Designing a minibinder against a fungal PITH domain

A phenylalanine sits in a helical stretch of the target with two aspartates directly after it, and nearby loops add more aspartates, an alanine and several amide side chains. This site belongs to a PITH domain-containing protein from Basidiomycota, and the binder is a 63-residue miniprotein. Nothing here is measured: the structures are computed, and each change is judged by how a prediction model rates the interface.

Target sequence: MSHHHSHTGPCGHAHHHDDDSHVKPNEGDQDLLYSSIDRDRVVALNETVPNSAALTIKTWERRADPEPQVISDADDQLIIHIPFTPSVKLSTFLFRPASQPELTPSVIKLYKNLPPNALNFDDIASLTETSKLESIPTVQDTSQVIGFPLQPVKWSNTDSITLFIESSLGADQSGIQFLGFKGKSSGISREAPTNIVYESAPQLKDHNKVGADSLSSAHSFGH

Starting binder: MRFSEFRRYSKSFRTKSGRRLYAKILEEGGIVYLRVFDEYSPEVYPFRSKAEAREKLKEIKRQ

A model of the two together, with the target as the first chain:
Amino acid sequence: MSHHHSHTGPCGHAHHHDDDSHVKPNEGDQDLLYSSIDRDRVVALNETVPNSAALTIKTWERRADPEPQVISDADDQLIIHIPFTPSVKLSTFLFRPASQPELTPSVIKLYKNLPPNALNFDDIASLTETSKLESIPTVQDTSQVIGFPLQPVKWSNTDSITLFIESSLGADQSGIQFLGFKGKSSGISREAPTNIVYESAPQLKDHNKVGADSLSSAHSFGH
Amino acid sequence: MRFSEFRRYSKSFRTKSGRRLYAKILEEGGIVYLRVFDEYSPEVYPFRSKAEAREKLKEIKRQ
């Protein structure tokens, strides 16, 4: 494990073209966008446990918890669509892979503002990503949440971000324990009902979430 | 349940011959089921483990 010298790079770069090599531990909670993520509207494809990807969006205090986590099901690919309630300007993608090293994503592609009704694995693979991560450290290589700088010119006016985990390090599956973002909120909520729907979401959806076989009985997520 | 609802929860892929298919792995009663379907014809394969189901899926992708 040769990556423990990752603190304090003196580069001074604007981070606008560093999609490949400047992943480093993230040590603070300044500018976290946790409250700007519409966690109830996260959609993921190829999850072993339905809705598990949304549960990896954790508070900073829980960033090291290995559970909940999302694990891919049929192969090592995942699509995770994360909408924001206001428009945001993203500055950092925060990420922690699953504990087993072979589940570590090897390639993650990021797409700005991809519509959710067009999501599928065949079509996303043909789209040009907004940013791409490679050389992702395993959990054994760091005990911290990994921060990947995002280029400001590419990630302004962001209503959603879609993650495409294209491959893992060698397992037939991939896994993620933590997802988060840093940046600035526009202060203008686009879709978030800020009171009744946010706190008392329709009981049929929230109270009837089901496990791995929701496909056989659900006409929506919840039931 | 409509096909579009199953599609939402399933892994899509194309075989080498170009067929678009969808797969979901389910476990019930200690038996693992790989469901593979297109818009017309589902097939179900039983296995003892999820690893075996994934190996079958790789085989199907090569068709």

The phenylalanine is target F121, followed by D122 and D123. Target N46, D73, A74, D75, Q77, D172 and Q173 lie in loops. Each trial starts from the best design so far, and substitutions always refer to the binder.

Problem. Binder R20, on the second strand, forms salt bridges with target D122 and D123. What does R20S do?

Solution. The variant ranks worse, and the model can no longer place the binder with confidence. Serine has neither the charge nor the reach of arginine, so losing the pairing with these aspartates is the likely cause. R20 stays.

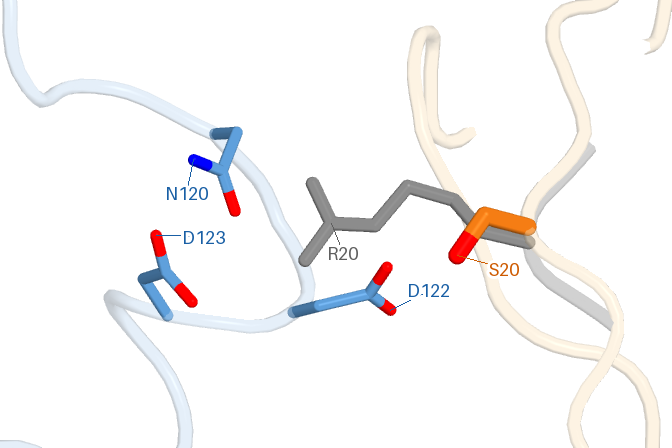
R20S laid onto the earlier pose near target N120, D122 and D123, with the old side chain gray, the new one orange and target residues blue. Throughout, dashed lines are the polar contacts of just the one model drawn; a bond that most other predictions lack is treated as absent in the text.

Problem. Binder K11, on the first strand, lies against target N46, A74, D75, Q77 and F121, with a salt bridge to D75 and a hydrogen bond to Q77. How does K11I fare?

Solution. The modelled interaction gets stronger, and K11I is carried forward. Isoleucine keeps contact with N46, A74 and F121 while giving up the polar bonds. The binder shifts, so that its K50 pairs with target D73, its K24 lets go of target E47 and D73, and its I25 loses a backbone hydrogen bond to D73. A nonpolar side chain plausibly suits the alanine and the aromatic ring better than a charged one, though the shift may also contribute.

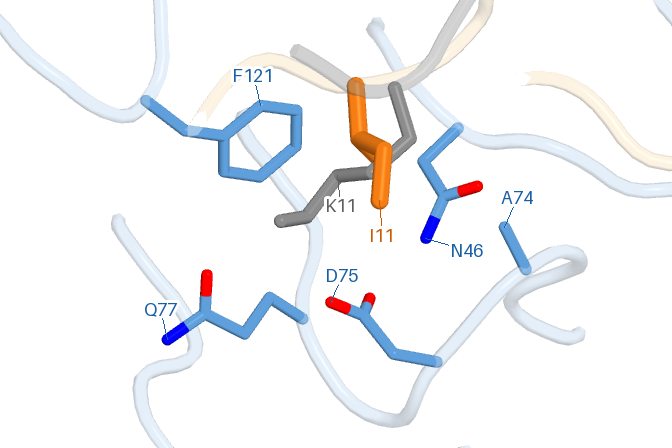
K11I beside target N46, A74, D75, Q77 and F121.

Problem. Binder R54, in the second helix, hydrogen bonds to the backbone of target D73 and to Q173, forms a salt bridge with D172 and rests against A74. What follows from R54S?

Solution. This ranks far worse, leaves no reliable pose and is dropped. Arginine probably ties two target loops together, using its long stem for packing and its charged tip for bonding. Serine is too short to span them.

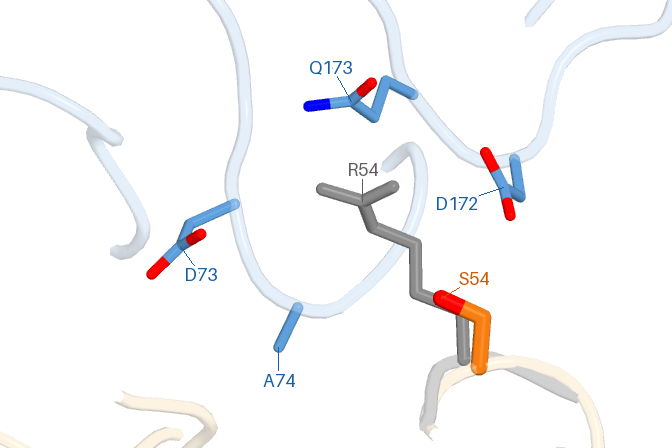
R54S laid onto the earlier pose near target D73, A74, D172 and Q173.

Problem. Binder S12, on the first strand, hydrogen bonds to the target backbone at F121 and D122. Is S12L expected to help or hurt?

Solution. It is expected to hurt, so serine remains. The pose moves, and leucine only grazes F121 and D122. This position seems to suit a small polar side chain that can approach the backbone closely.

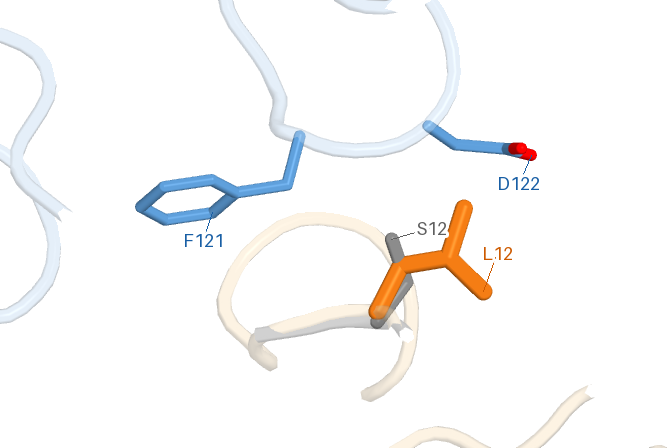
S12L near target F121 and D122, with the old binder laid onto the new pose.

Problem. Binder F6, in the first helix, has no consistent target contact, I11 touches target N46, A74 and F121, and L57, in the second helix, touches A74. What comes of F6Y/I11L/L57M?

Solution. The modelled interaction gets much weaker, the placement becomes uncertain, and all three are discarded. Each substitution is chemically mild, but two reshape the surface that meets A74. A poorer fit there is possible, although this trial cannot single out a culprit.

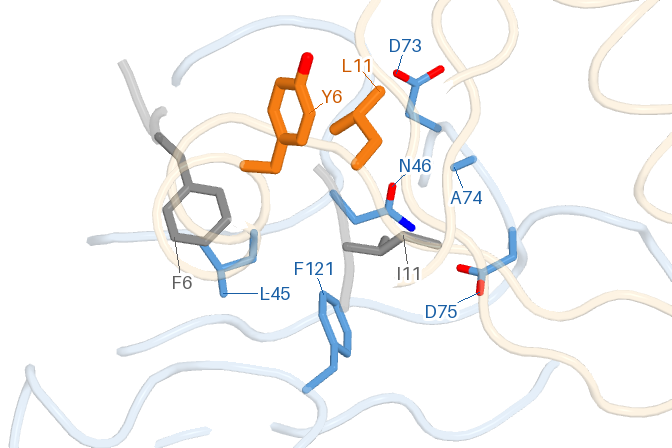
I11L and F6Y, shown with target N46, A74, D75 and F121.

Problem. Binder R14, on the first strand, makes a salt bridge with target D122. Where does R14F rank?

Solution. It ranks far worse, with no trustworthy pose, and R14 is retained. Phenylalanine cannot pair with a carboxylate. As with R20S, removing positive charge near D122 appears costly.

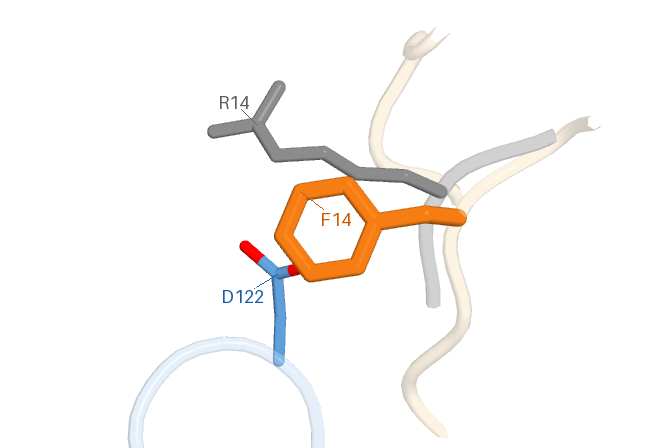
R14F laid onto the earlier pose beside target D122.

Problem. Binder I11 meets target N46, A74 and F121, binder F13 on the same strand just brushes D122, and binder R54 links D73 and A74 with D172 and Q173. What is the effect of I11V/F13L/R54Y?

Solution. The set is expected to hurt badly and is not kept. The model finds no dependable arrangement. Tyrosine can hydrogen bond, but it lacks arginine's charge. Given R54S, that substitution is a reasonable suspect, though the smaller side chains at 11 and 13 may share the blame.

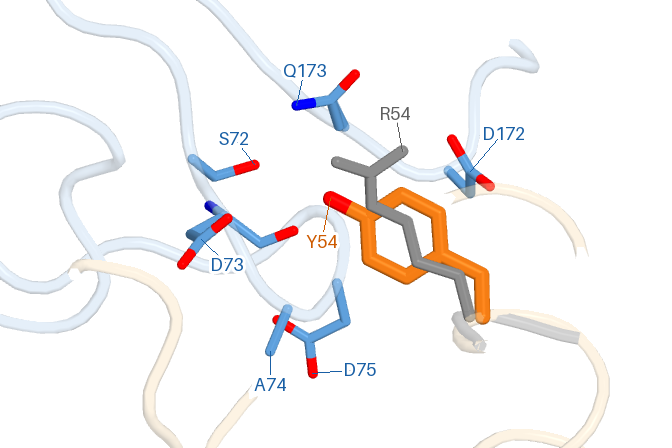
R54Y laid onto the earlier pose among target D73, A74, D75, D172 and Q173.

Problem. Binder I25, on the second strand, rests against target A74, R54 spans the loops holding D73 and D172, and K58, in the second helix, is in only light contact with D172. How does I25F/R54V/K58N compare?

Solution. It ranks far worse, with the pose unresolved, so the best design so far stands. The second helix loses two positive charges facing acidic loops, and a bulkier ring replaces a residue beside A74. Either could contribute.

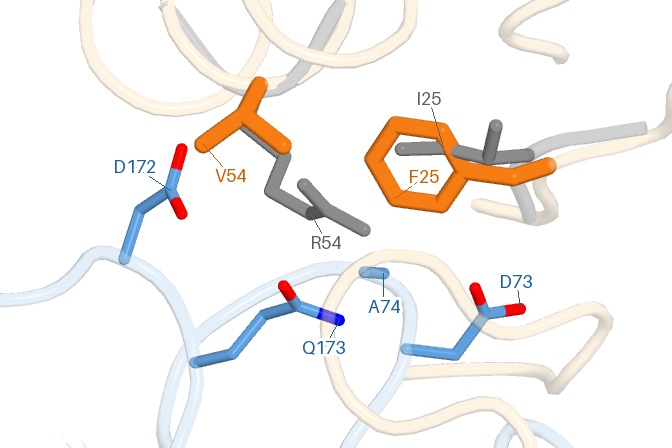
R54V and I25F laid onto the earlier pose near target D73, A74, D172 and Q173.

Problem. Binder K24, on the second strand, has had no stable target contact since K11I. What happens with K24R?

Solution. The design ranks better and keeps R24. The arginine has no stable partner either, but the pose shifts: binder R7 gains a salt bridge with target D122, and binder S12 settles against F121 and D122. The benefit seems indirect, and the contacts do not show how R24 brings it about.

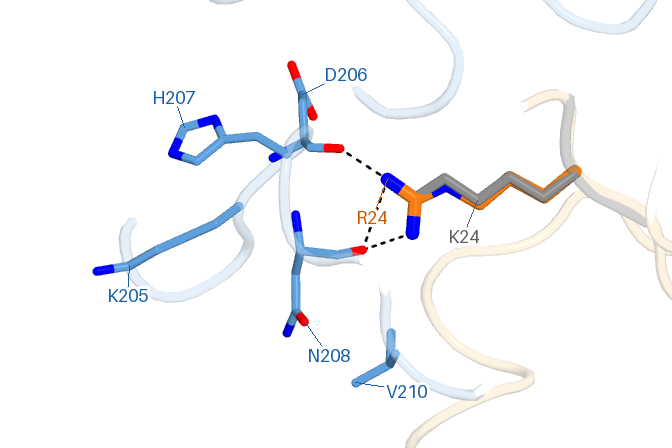
K24R with target K205, D206, H207, N208 and V210, the old binder laid onto the new pose.

Problem. Binder S4 and Y9, in the first helix, and S41, in a loop, all lack lasting contact with the target. What does S4E/Y9V/S41R do?

Solution. The modelled interaction gets stronger, and all three are carried forward. None of the new residues engages the target steadily, but the binder moves and its R7 adds a salt bridge with target D123. That pairing may explain the gain, which cannot be assigned to any one substitution.

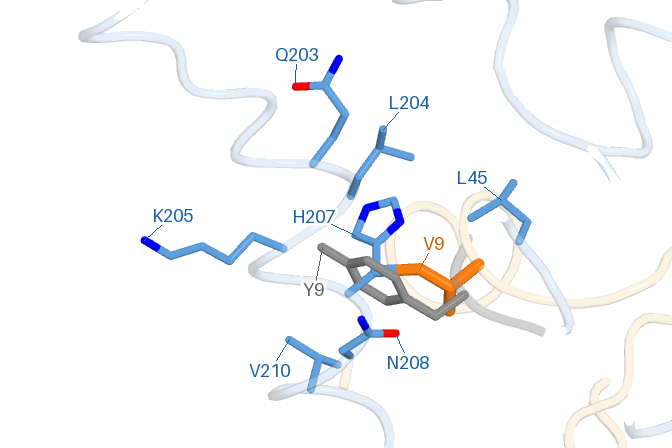
Y9V, shown with target L45, Q203, L204, K205 and H207.

Problem. Binder K58 now lies against target D172 and forms a salt bridge with it. Is K58Y expected to help or hurt?

Solution. It is expected to hurt a great deal, and the model cannot settle on a pose. A flexible, positive lysine suits a loop aspartate, whereas tyrosine offers a stiff, neutral ring. The missing salt bridge is the likely reason, and K58 stays.

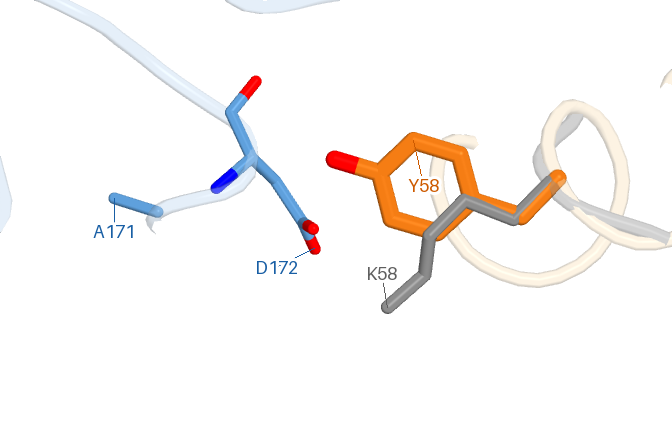
K58Y laid onto the earlier pose beside target A171 and D172.

Problem. Binder K50, in the second helix, forms a salt bridge with target D73. What follows from K50P?

Solution. The variant ranks worse and is set aside. Proline finds no lasting partner, and in the shifted pose binder R54 also loses the salt bridge it had acquired with D73. Losing both pairings probably accounts for the drop, and proline may disturb the helix too.

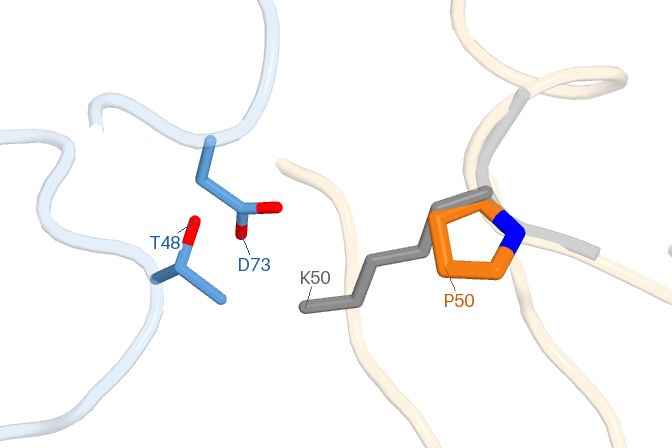
K50P near target T48 and D73.

Problem. Binder M1, at the chain's start, and V44, on the fourth strand, have no regular target contact, while E55, in the second helix, sits close to target D172. How does M1T/V44I/E55A fare?

Solution. It ranks better and becomes the best design so far. The pose shifts, and none of the new side chains holds a target contact. E55A removes a negative charge beside an aspartate, so relief of repulsion is an attractive explanation, but that substitution is not tested alone.

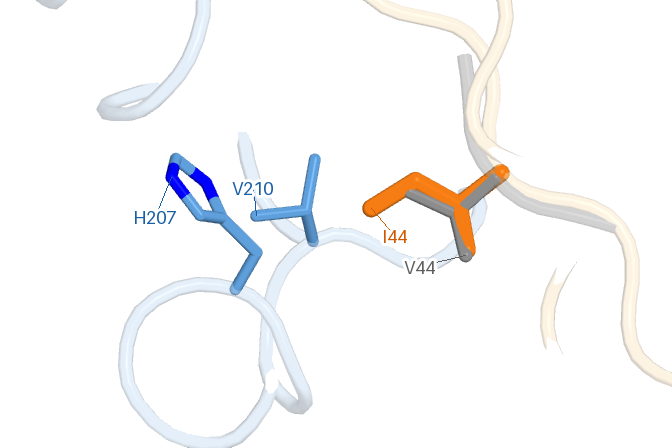
V44I with target H207 and V210, the old binder laid onto the new pose.

Problem. Binder E28, on the second strand, has no lasting target partner. Binder R54 bonds to target D73 and rests against A74, D172 and Q173, while binder K58 pairs with D172. What comes of E28R/R54N/K58E?

Solution. The modelled interaction gets much weaker, no convincing pose emerges, and the set is dropped. Asparagine lacks arginine's reach and charge, and glutamate would face D172 with a like charge. Both fit the earlier losses at these positions, though the three effects cannot be separated.

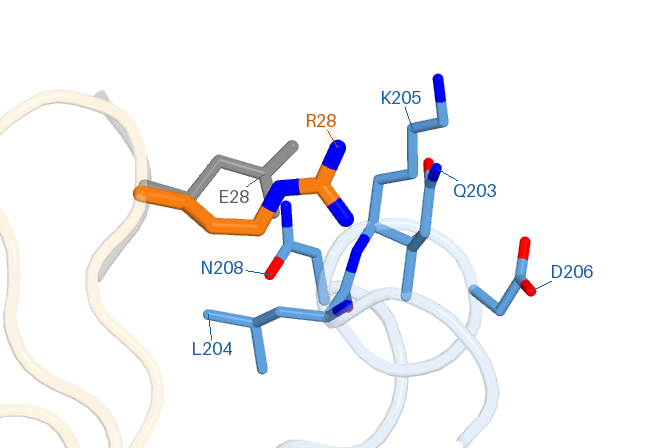
E28R laid onto the earlier pose with target Q203, L204, K205, D206 and N208.

Problem. Binder I44, on the fourth strand, has no consistent contact with the target. What does I44V do?

Solution. The ranking is about the same, and I44 remains. The pose moves, but valine does not hold on to the target either. This suggests that the gain from M1T/V44I/E55A owes more to M1T, E55A or both than to V44I.

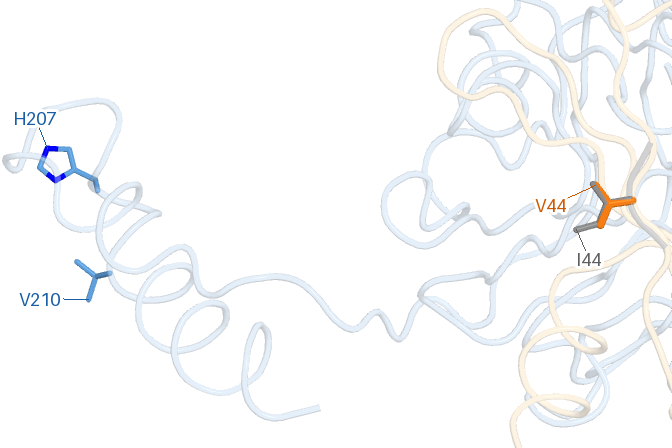
I44V with target H207 and V210.

The overall best design carries M1T/S4E/Y9V/K11I/K24R/S41R/V44I/E55A. It ranks far better than the starting binder, and its interface is predicted with confidence.

Final binder: TRFEEFRRVSISFRTKSGRRLYARILEEGGIVYLRVFDEYRPEIYPFRSKAEARAKLKEIKRQ

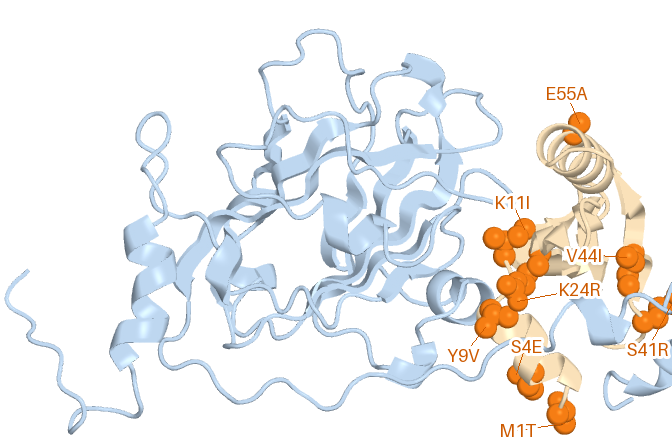
The whole final complex, with the target pale blue, the binder pale orange and the side chains that differ from the start as orange spheres.

The predictions favor a binder that meets this target's aspartates with long, positive side chains. In the final model, binder R7, R8 and R20 pair with target D122 or D123, binder K50 and R54 with D73, binder K58 with D172, and binder K61 with D75. Binder R54 also reaches across to target D172 and Q173, and every variant that replaces it ranks far worse. Binder R14 is worth keeping too, although it is not among the final contacts.

Among these charges, the predictions favor a nonpolar patch: isoleucine at binder position 11 against target A74 and F121, with binder I25 and L57 also on A74. A small polar residue suits binder position 12, which hydrogen bonds to target D122, as binder Y22 does. They disfavor neutral replacements at binder positions 14, 20, 54 and 58, leucine at 12, proline at 50 and, less certainly, acidic side chains facing target D172.